Side-chain substitutions in a minibinder against B- and T-lymphocyte attenuator

The target was the Ig-like V-type domain of human B- and T-lymphocyte attenuator: KESCDVQLYIKRQSEHSILAGDPFELECPVKYCANRPHVTWCKLNGTTCVKLEDRQTSWKEEKNISFFILHFEPVLPNDNGSYRCSANFQSNLIESHSTTLY

The starting binder was: GYEVKLDADGNYIYFAVGDRLEITIVRKDGKYVADVEFEGLDPYDQFSHITTFKTPEDLRNYLEFLKDNMRKLDEENAERYYEILKNAVEKMIQ

Backbone model:
């Protein structure tokens, strides 16, 4: 019998090179059990990850994995930096590794 | 193989199985933070996340999840890997 948990996957030291003015979709791959978790994106400011609750987001559901997407339409000059996605599962905080836009 | 590193104060555990499972567990401010990267033999069976546990019981339950993933890497030795990690975690919790 396998245990089930919410899994986030952004590899350590993940990076994306982007251009201001271009559209971009930053994907947080998510595997989950019975119910889709609430996922948020945040942007690192020093040691604090500041939640981006007012930013445009969406879900892309595929057969074996889902993606929680942060939309940049378009990328702005101040969008460079490091981002994380996070979820809560059974009262525990689950955070991805950071991914860097530059 | 595997690798384990502990600090003298019982606040830090590093545990790895080859280059496919890497775990760091830190006890800080009454919480347990587990930073895990797993890459199974199936390239679509992967995860990379940091989980903050408020209780030792939740951390213990998470070890059972990791045991299942250790079986995916090396069914013959998974129980041994699990017991090594569990023993280190129990010392951290005590």
């Amino acid at each position: 019998k396998e245990s089930c948990d919410v899994q986030l996957y952004i590899k350590r030291q993940s990076e994306h090179s982007i251009l201001a003015g271009d559209p971009f979709e930053l994907e947080c791959p998510v595997k989950y059990c019975a119910n889709r978790p609430h996922v948020t994106w945040c942007k690192l400011n020093g040691t604090t990850c500041v939640k981006l609750e007012d930013r445009q987001t969406s879900w892309k559901e595929e057969k074996n994995i889902s993606f929680f997407i942060l939309h940049f339409e378009p990328v702005l000059p101040n969008d460079n930096g490091s981002y994380r996605c996070s979820a809560n599962f059974q009262s525990n905080l689950i955070e991805s590794h950071s991914t860097t836009l530059y | 193989g595997y690798e384990v590193k502990l600090d003298a104060d019982g606040n830090y555990i590093y545990f790895a199985v080859g280059d496919r499972l890497e775990i760091t567990i830190v006890r800080k401010d009454g919480k347990y933070v587990a930073d895990v990267e797993f890459e199974g033999l199936d390239p679509y069976d992967q995860f990379s996340h940091i989980t903050t546990f408020k209780t030792p019981e939740d951390l213990r339950n998470y070890l059972e999840f990791l045991k299942d993933n250790m079986r995916k890497l090396d069914e013959e030795n998974a129980e041994r890997y699990y017991e090594i990690l569990k023993n280190a975690v129990e010392k951290m919790i005590q």

All structures and all gains, losses and neutral effects described here were computed rather than measured.

With H49Q+T51W+K54A included, the first mutant was predicted to bind much like the starting sequence, which remained the parent. On the binder's fifth strand, Gln49 added hydrogen bonds to target Gln7 and Leu8, while Trp51 spread across target Asn92, Leu93 and Ile94. The backbone of loop residue Ala54 bonded to target Asn92. Losses elsewhere, including binder Asp35's salt bridge to target Arg12, may have offset these gains.

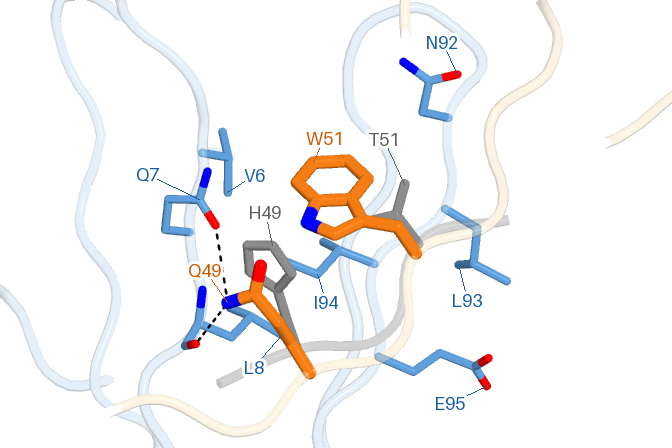
H49Q+T51W, with old side chains gray, new ones orange, and target residues including Gln7, Leu8 and Ile94 blue. In every panel, a dashed line is a polar contact in that particular model; the text follows the consensus of the predictions, so the two can differ.

Swapping in F53Y left a weaker predicted binder, and the substitution was dropped. Either ring lay against target Asn92, but with tyrosine, Asp58 on the binder's first helix lost its hydrogen bond to that residue. The added hydroxyl may have disturbed their arrangement.

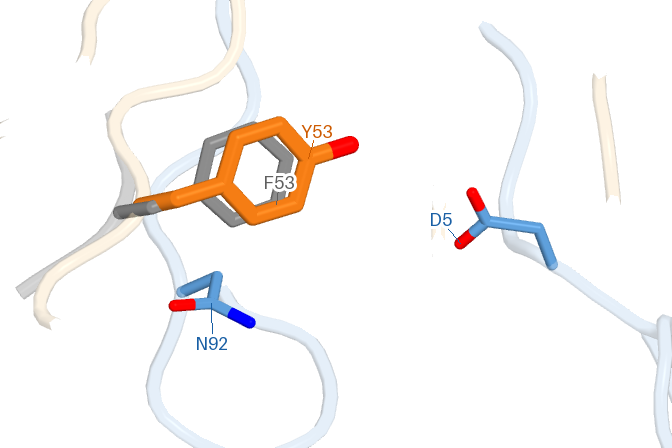
F53Y beside target Asp5 and Asn92.

The computed effect of S48W+I50N+T51S was a large reduction in binding. In the parent sequence, these fifth-strand positions touched target Tyr9, His97 and Ile94, respectively. The mutant could not be placed reliably on the target, so no particular contact explained the loss, and it was discarded.

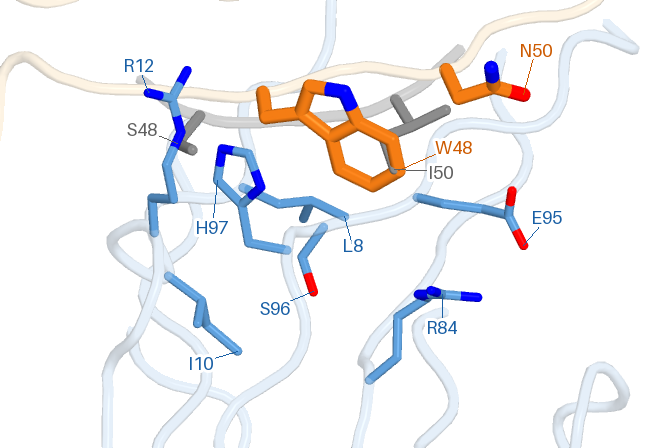
S48W+I50N with target Leu8, Ile10, Glu95 and His97.

As long as it carried S48E, the binder was expected to track the parent sequence closely. Glutamate kept the backbone pairing with target Leu8 and reached target Lys11 and Arg12, but gave up serine's hydrogen bonds to target Ile10 and His97. This apparently even trade was not kept.

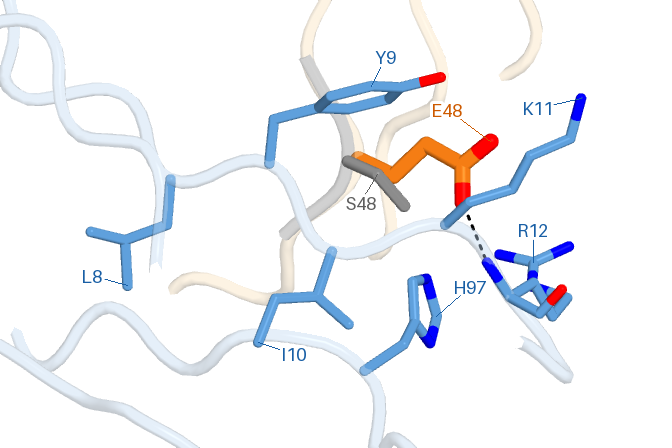
S48E among target Leu8, Tyr9, Lys11 and Arg12.

Introducing H49M made a far stronger predicted binder, which became the parent sequence. Histidine had rested against target Ile94, whereas methionine also reached target Gln7 and Leu8. Its flexible, nonpolar chain plausibly fitted better between these two target strands in this background.

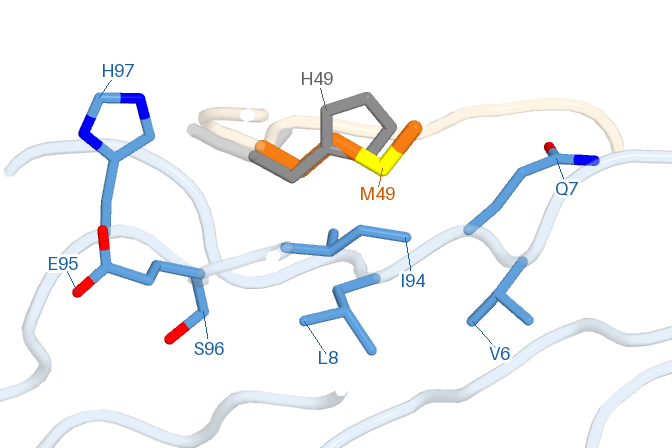
H49M with target Gln7, Leu8 and Ile94.

What Y44D+S48A+N61R did to modelled binding was improve it, and all three substitutions were carried forward. Binder loop residue Asp44 kept a backbone hydrogen bond to target Lys31 but lost tyrosine's contact with target Asn64. Binder Ala48 preserved contacts with target Leu8 and Tyr9, and helical Arg61 only grazed target Gln90. These contacts did not explain the gain.

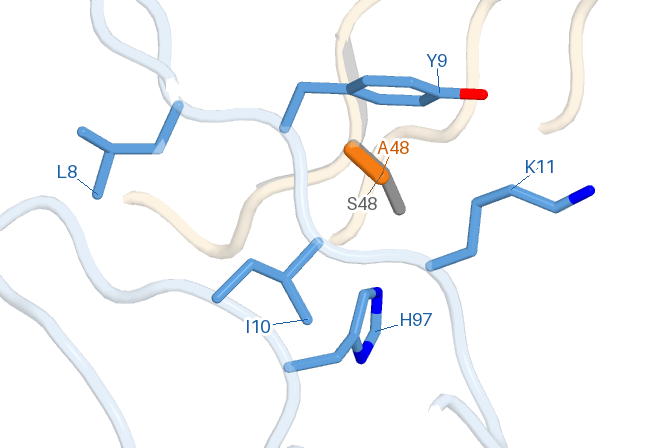
S48A beside target Leu8, Tyr9 and Ile10.

With F53M+D58S present, the binder was predicted to outbind the parent sequence slightly, and replaced it. Binder Met53 still lay against target Asn92, and binder Thr51 joined it there, although Ser58 lost aspartate's hydrogen bond to that residue. Repacking may have helped, but neither substitution was tested alone.

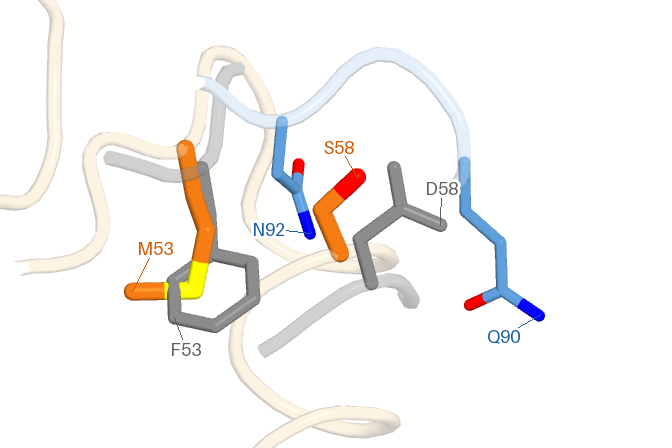
F53M+D58S near target Gln90 and Asn92.

Swapping in Q46Y+S58T weakened predicted binding, so the parent sequence stood. On the binder's fifth strand, Tyr46 lay against target Tyr9 and Lys11, but a backbone hydrogen bond to Tyr9 replaced the one from glutamine's side chain. Binder Thr58 remained peripheral. Binder Glu37 also lost some contact with target Arg12, which may have contributed.

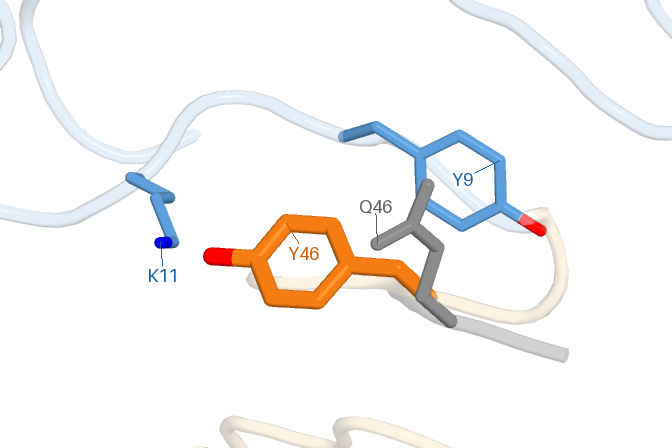
Q46Y with target Tyr9 and Lys11.

The reversion M49H did essentially nothing to computed binding, and methionine stayed. Histidine touched target Gln7 and Ile94 and now hydrogen-bonded to the backbone of target Leu8, a fuller engagement than it had shown at the start. Methionine's earlier advantage therefore seemed to depend on the surrounding sequence.

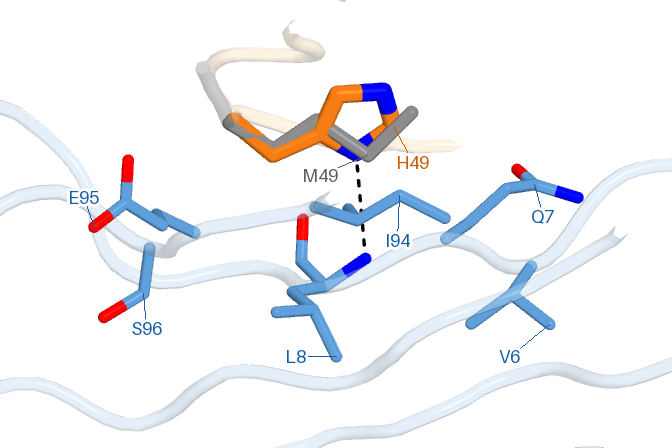
M49H with target Gln7, Leu8 and Ile94.

A mutant carrying E37Q+Q46F+I50K was predicted to fall far short of the parent sequence and was set aside. On the binder's fourth strand, neutral Gln37 lost the salt bridge to target Arg12. Binder Phe46 lost the hydrogen bond to target Tyr9, and Lys50 kept its backbone pairing with target Glu95 but no longer leaned on target His97. Any of these losses could have mattered.

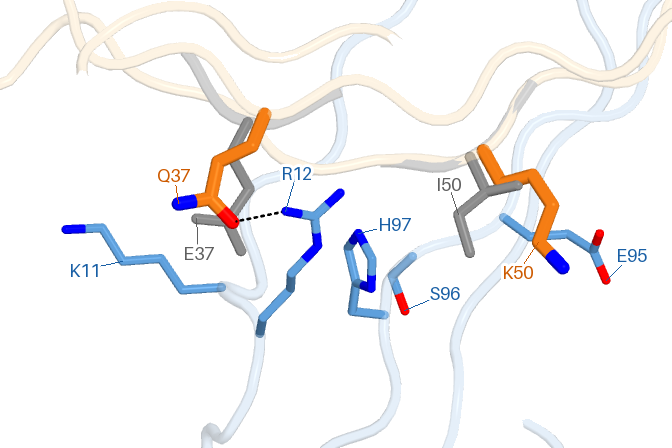
E37Q+I50K near target Arg12, Glu95 and His97.

Substituting Q46M left an equally good predicted binder, and the parent sequence was retained. Methionine stayed against target Tyr9 without glutamine's hydrogen bond, suggesting that this bond was dispensable or that new packing elsewhere made up for it.

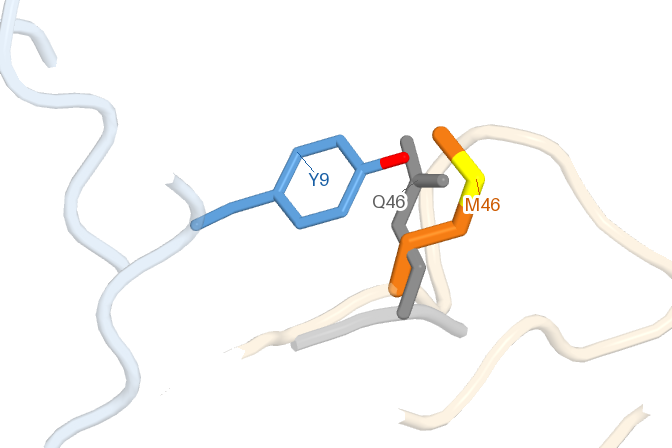
Q46M beside target Tyr9.

The modelled effect of E37F+T51R+E76K was to reduce binding, and the mutant was dropped. Binder Arg51 gained a salt bridge to target Asp5, while Lys76, on the binder's second helix, made no lasting contact. Binder Phe37 touched target Arg12 but could not pair with its charge, and binder Asp35 also lost its bridge there, possibly outweighing the gain.

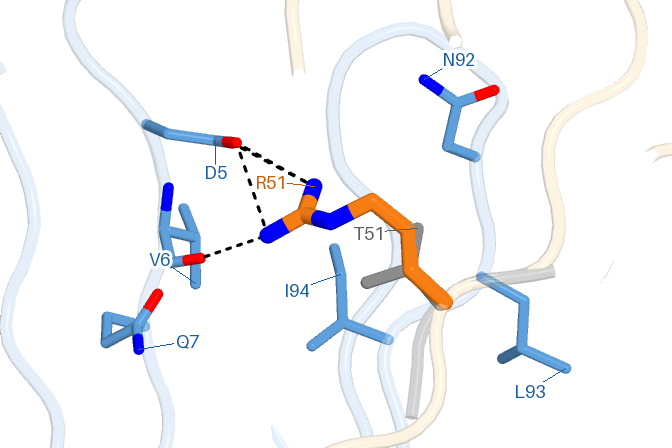
T51R with target Asp5, Val6 and Ile94.

With A48Y+M49N+S58H included, predicted binding stayed close to that of the parent sequence, which was kept. Binder Tyr48 stretched along target Tyr9, Ile10 and Lys11, Asn49 hydrogen-bonded to the target backbone at Val6 and Leu8, and His58 only brushed the surface. Polar bonds at binder position 49 apparently could stand in for some nonpolar packing.

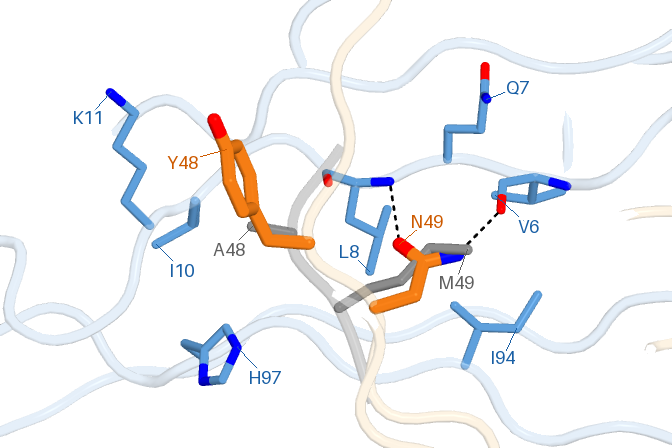
A48Y+M49N among target Val6, Leu8, Ile10 and Lys11.

Swapping in V36T gave a slightly stronger predicted binder and a new parent sequence. Valine, on the fourth strand, had scarcely reached target His97, and threonine made no persistent contact. The benefit may have been indirect, since binder Ser58 and Arg61 gained hydrogen bonds to target Asn92 and Gln90, respectively.

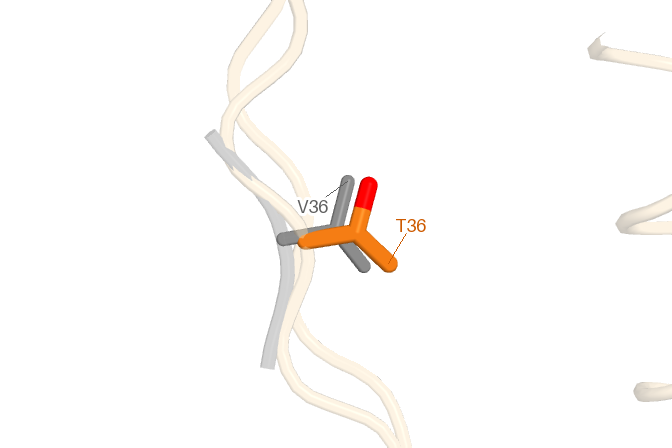
V36T, with no target residue near enough to be drawn.

E37Y+A48D had almost no effect on expected binding and was not adopted. Binder Tyr37 gave up the salt bridge to target Arg12, but Asp48 formed its own and hydrogen-bonded to target His97. This suggested that the arginine could accept an acidic partner from a different binder position.

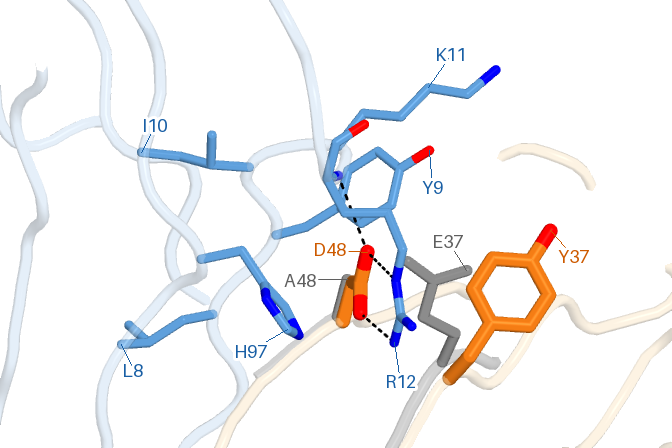
E37Y+A48D near target Tyr9, Arg12 and His97.

Carrying E37W+T51F+R61N, the binder was predicted to underperform the parent sequence by a wide margin, and the mutant was rejected. Binder Phe51 reached target Phe89 and Ile94, but the shorter Asn61 lost the hydrogen bond to target Gln90. Salt bridges from binder positions 35 and 37 to target Arg12 vanished, as did that from binder Asp45 to target Lys31. Uncompensated loss of charge pairing was a plausible cause.

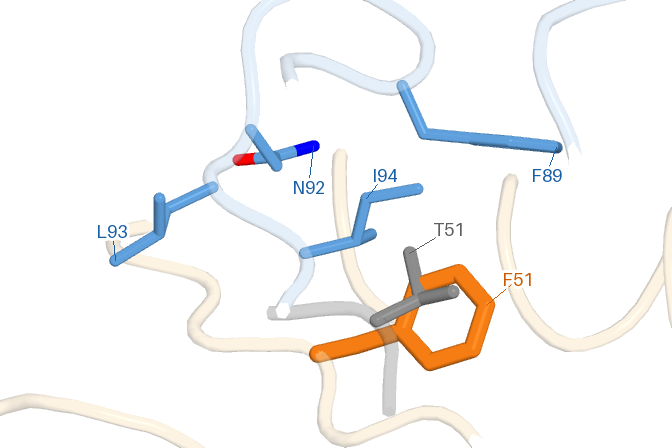
T51F with target Phe89, Asn92 and Ile94.

Introducing T52N+F65N left a weaker predicted binder, which was not kept. Binder Asn52 preserved backbone pairing with target Leu93 and added a hydrogen bond to target Glu95. On the binder's first helix, Asn65 still touched target Asp5 but lost the ring's contact with target Gln7. The added polar bonding may not have repaid the lost packing.

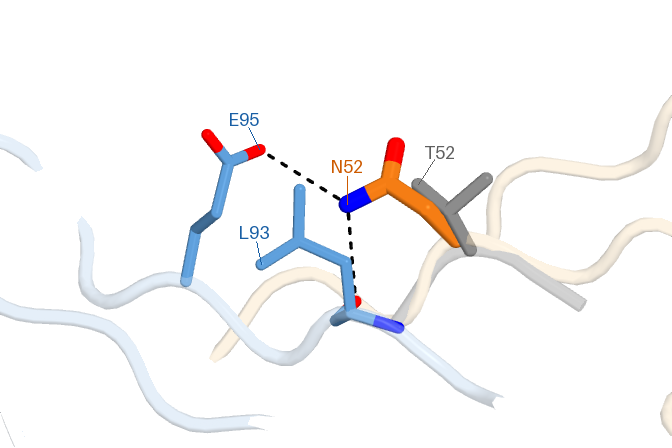
T52N beside target Leu93 and Glu95.

The best design, V36T+Y44D+S48A+H49M+F53M+D58S+N61R, had a confidently modelled interface and was predicted to bind far better than the start: GYEVKLDADGNYIYFAVGDRLEITIVRKDGKYVADTEFEGLDPDDQFAMITTMKTPESLRRYLEFLKDNMRKLDEENAERYYEILKNAVEKMIQ

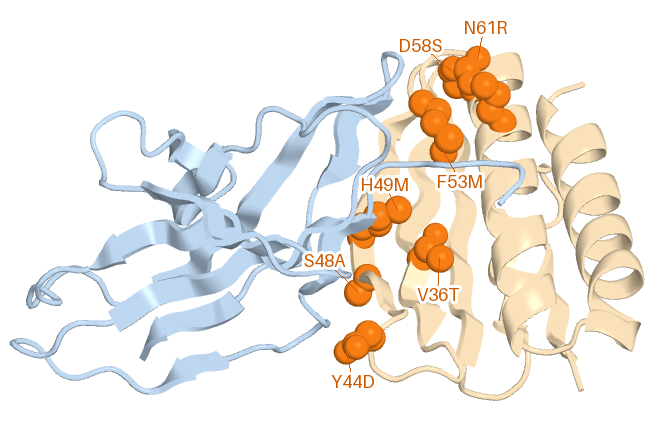
The final complex, with the target pale blue, the binder pale orange and side chains that differ from the start as orange spheres.

Overall, the predictions favored a binder whose fifth strand paired its backbone at positions 48, 50 and 52 with target Leu8, Glu95 and Leu93. Methionine at binder position 49, between target Leu8 and Ile94, gave the clearest single gain, although polar residues that bonded to the target backbone were tolerated later. Binder position 48 accepted small, acidic or tyrosine side chains, and position 46 accepted glutamine or methionine against target Tyr9. The favored binder also placed nonpolar Ile50 against target His97, Met53 against target Asn92 and Phe65 against target Asp5 and Gln7, and offered acidic side chains to target Lys11, Arg12 and Lys31.

The predictions disfavored tyrosine at binder position 53. Less certainly, because the substitutions came in groups, they argued against aromatic residues at binder position 46, polar residues at 50 or 65, and removing the acid at 37 without giving target Arg12 another acidic partner.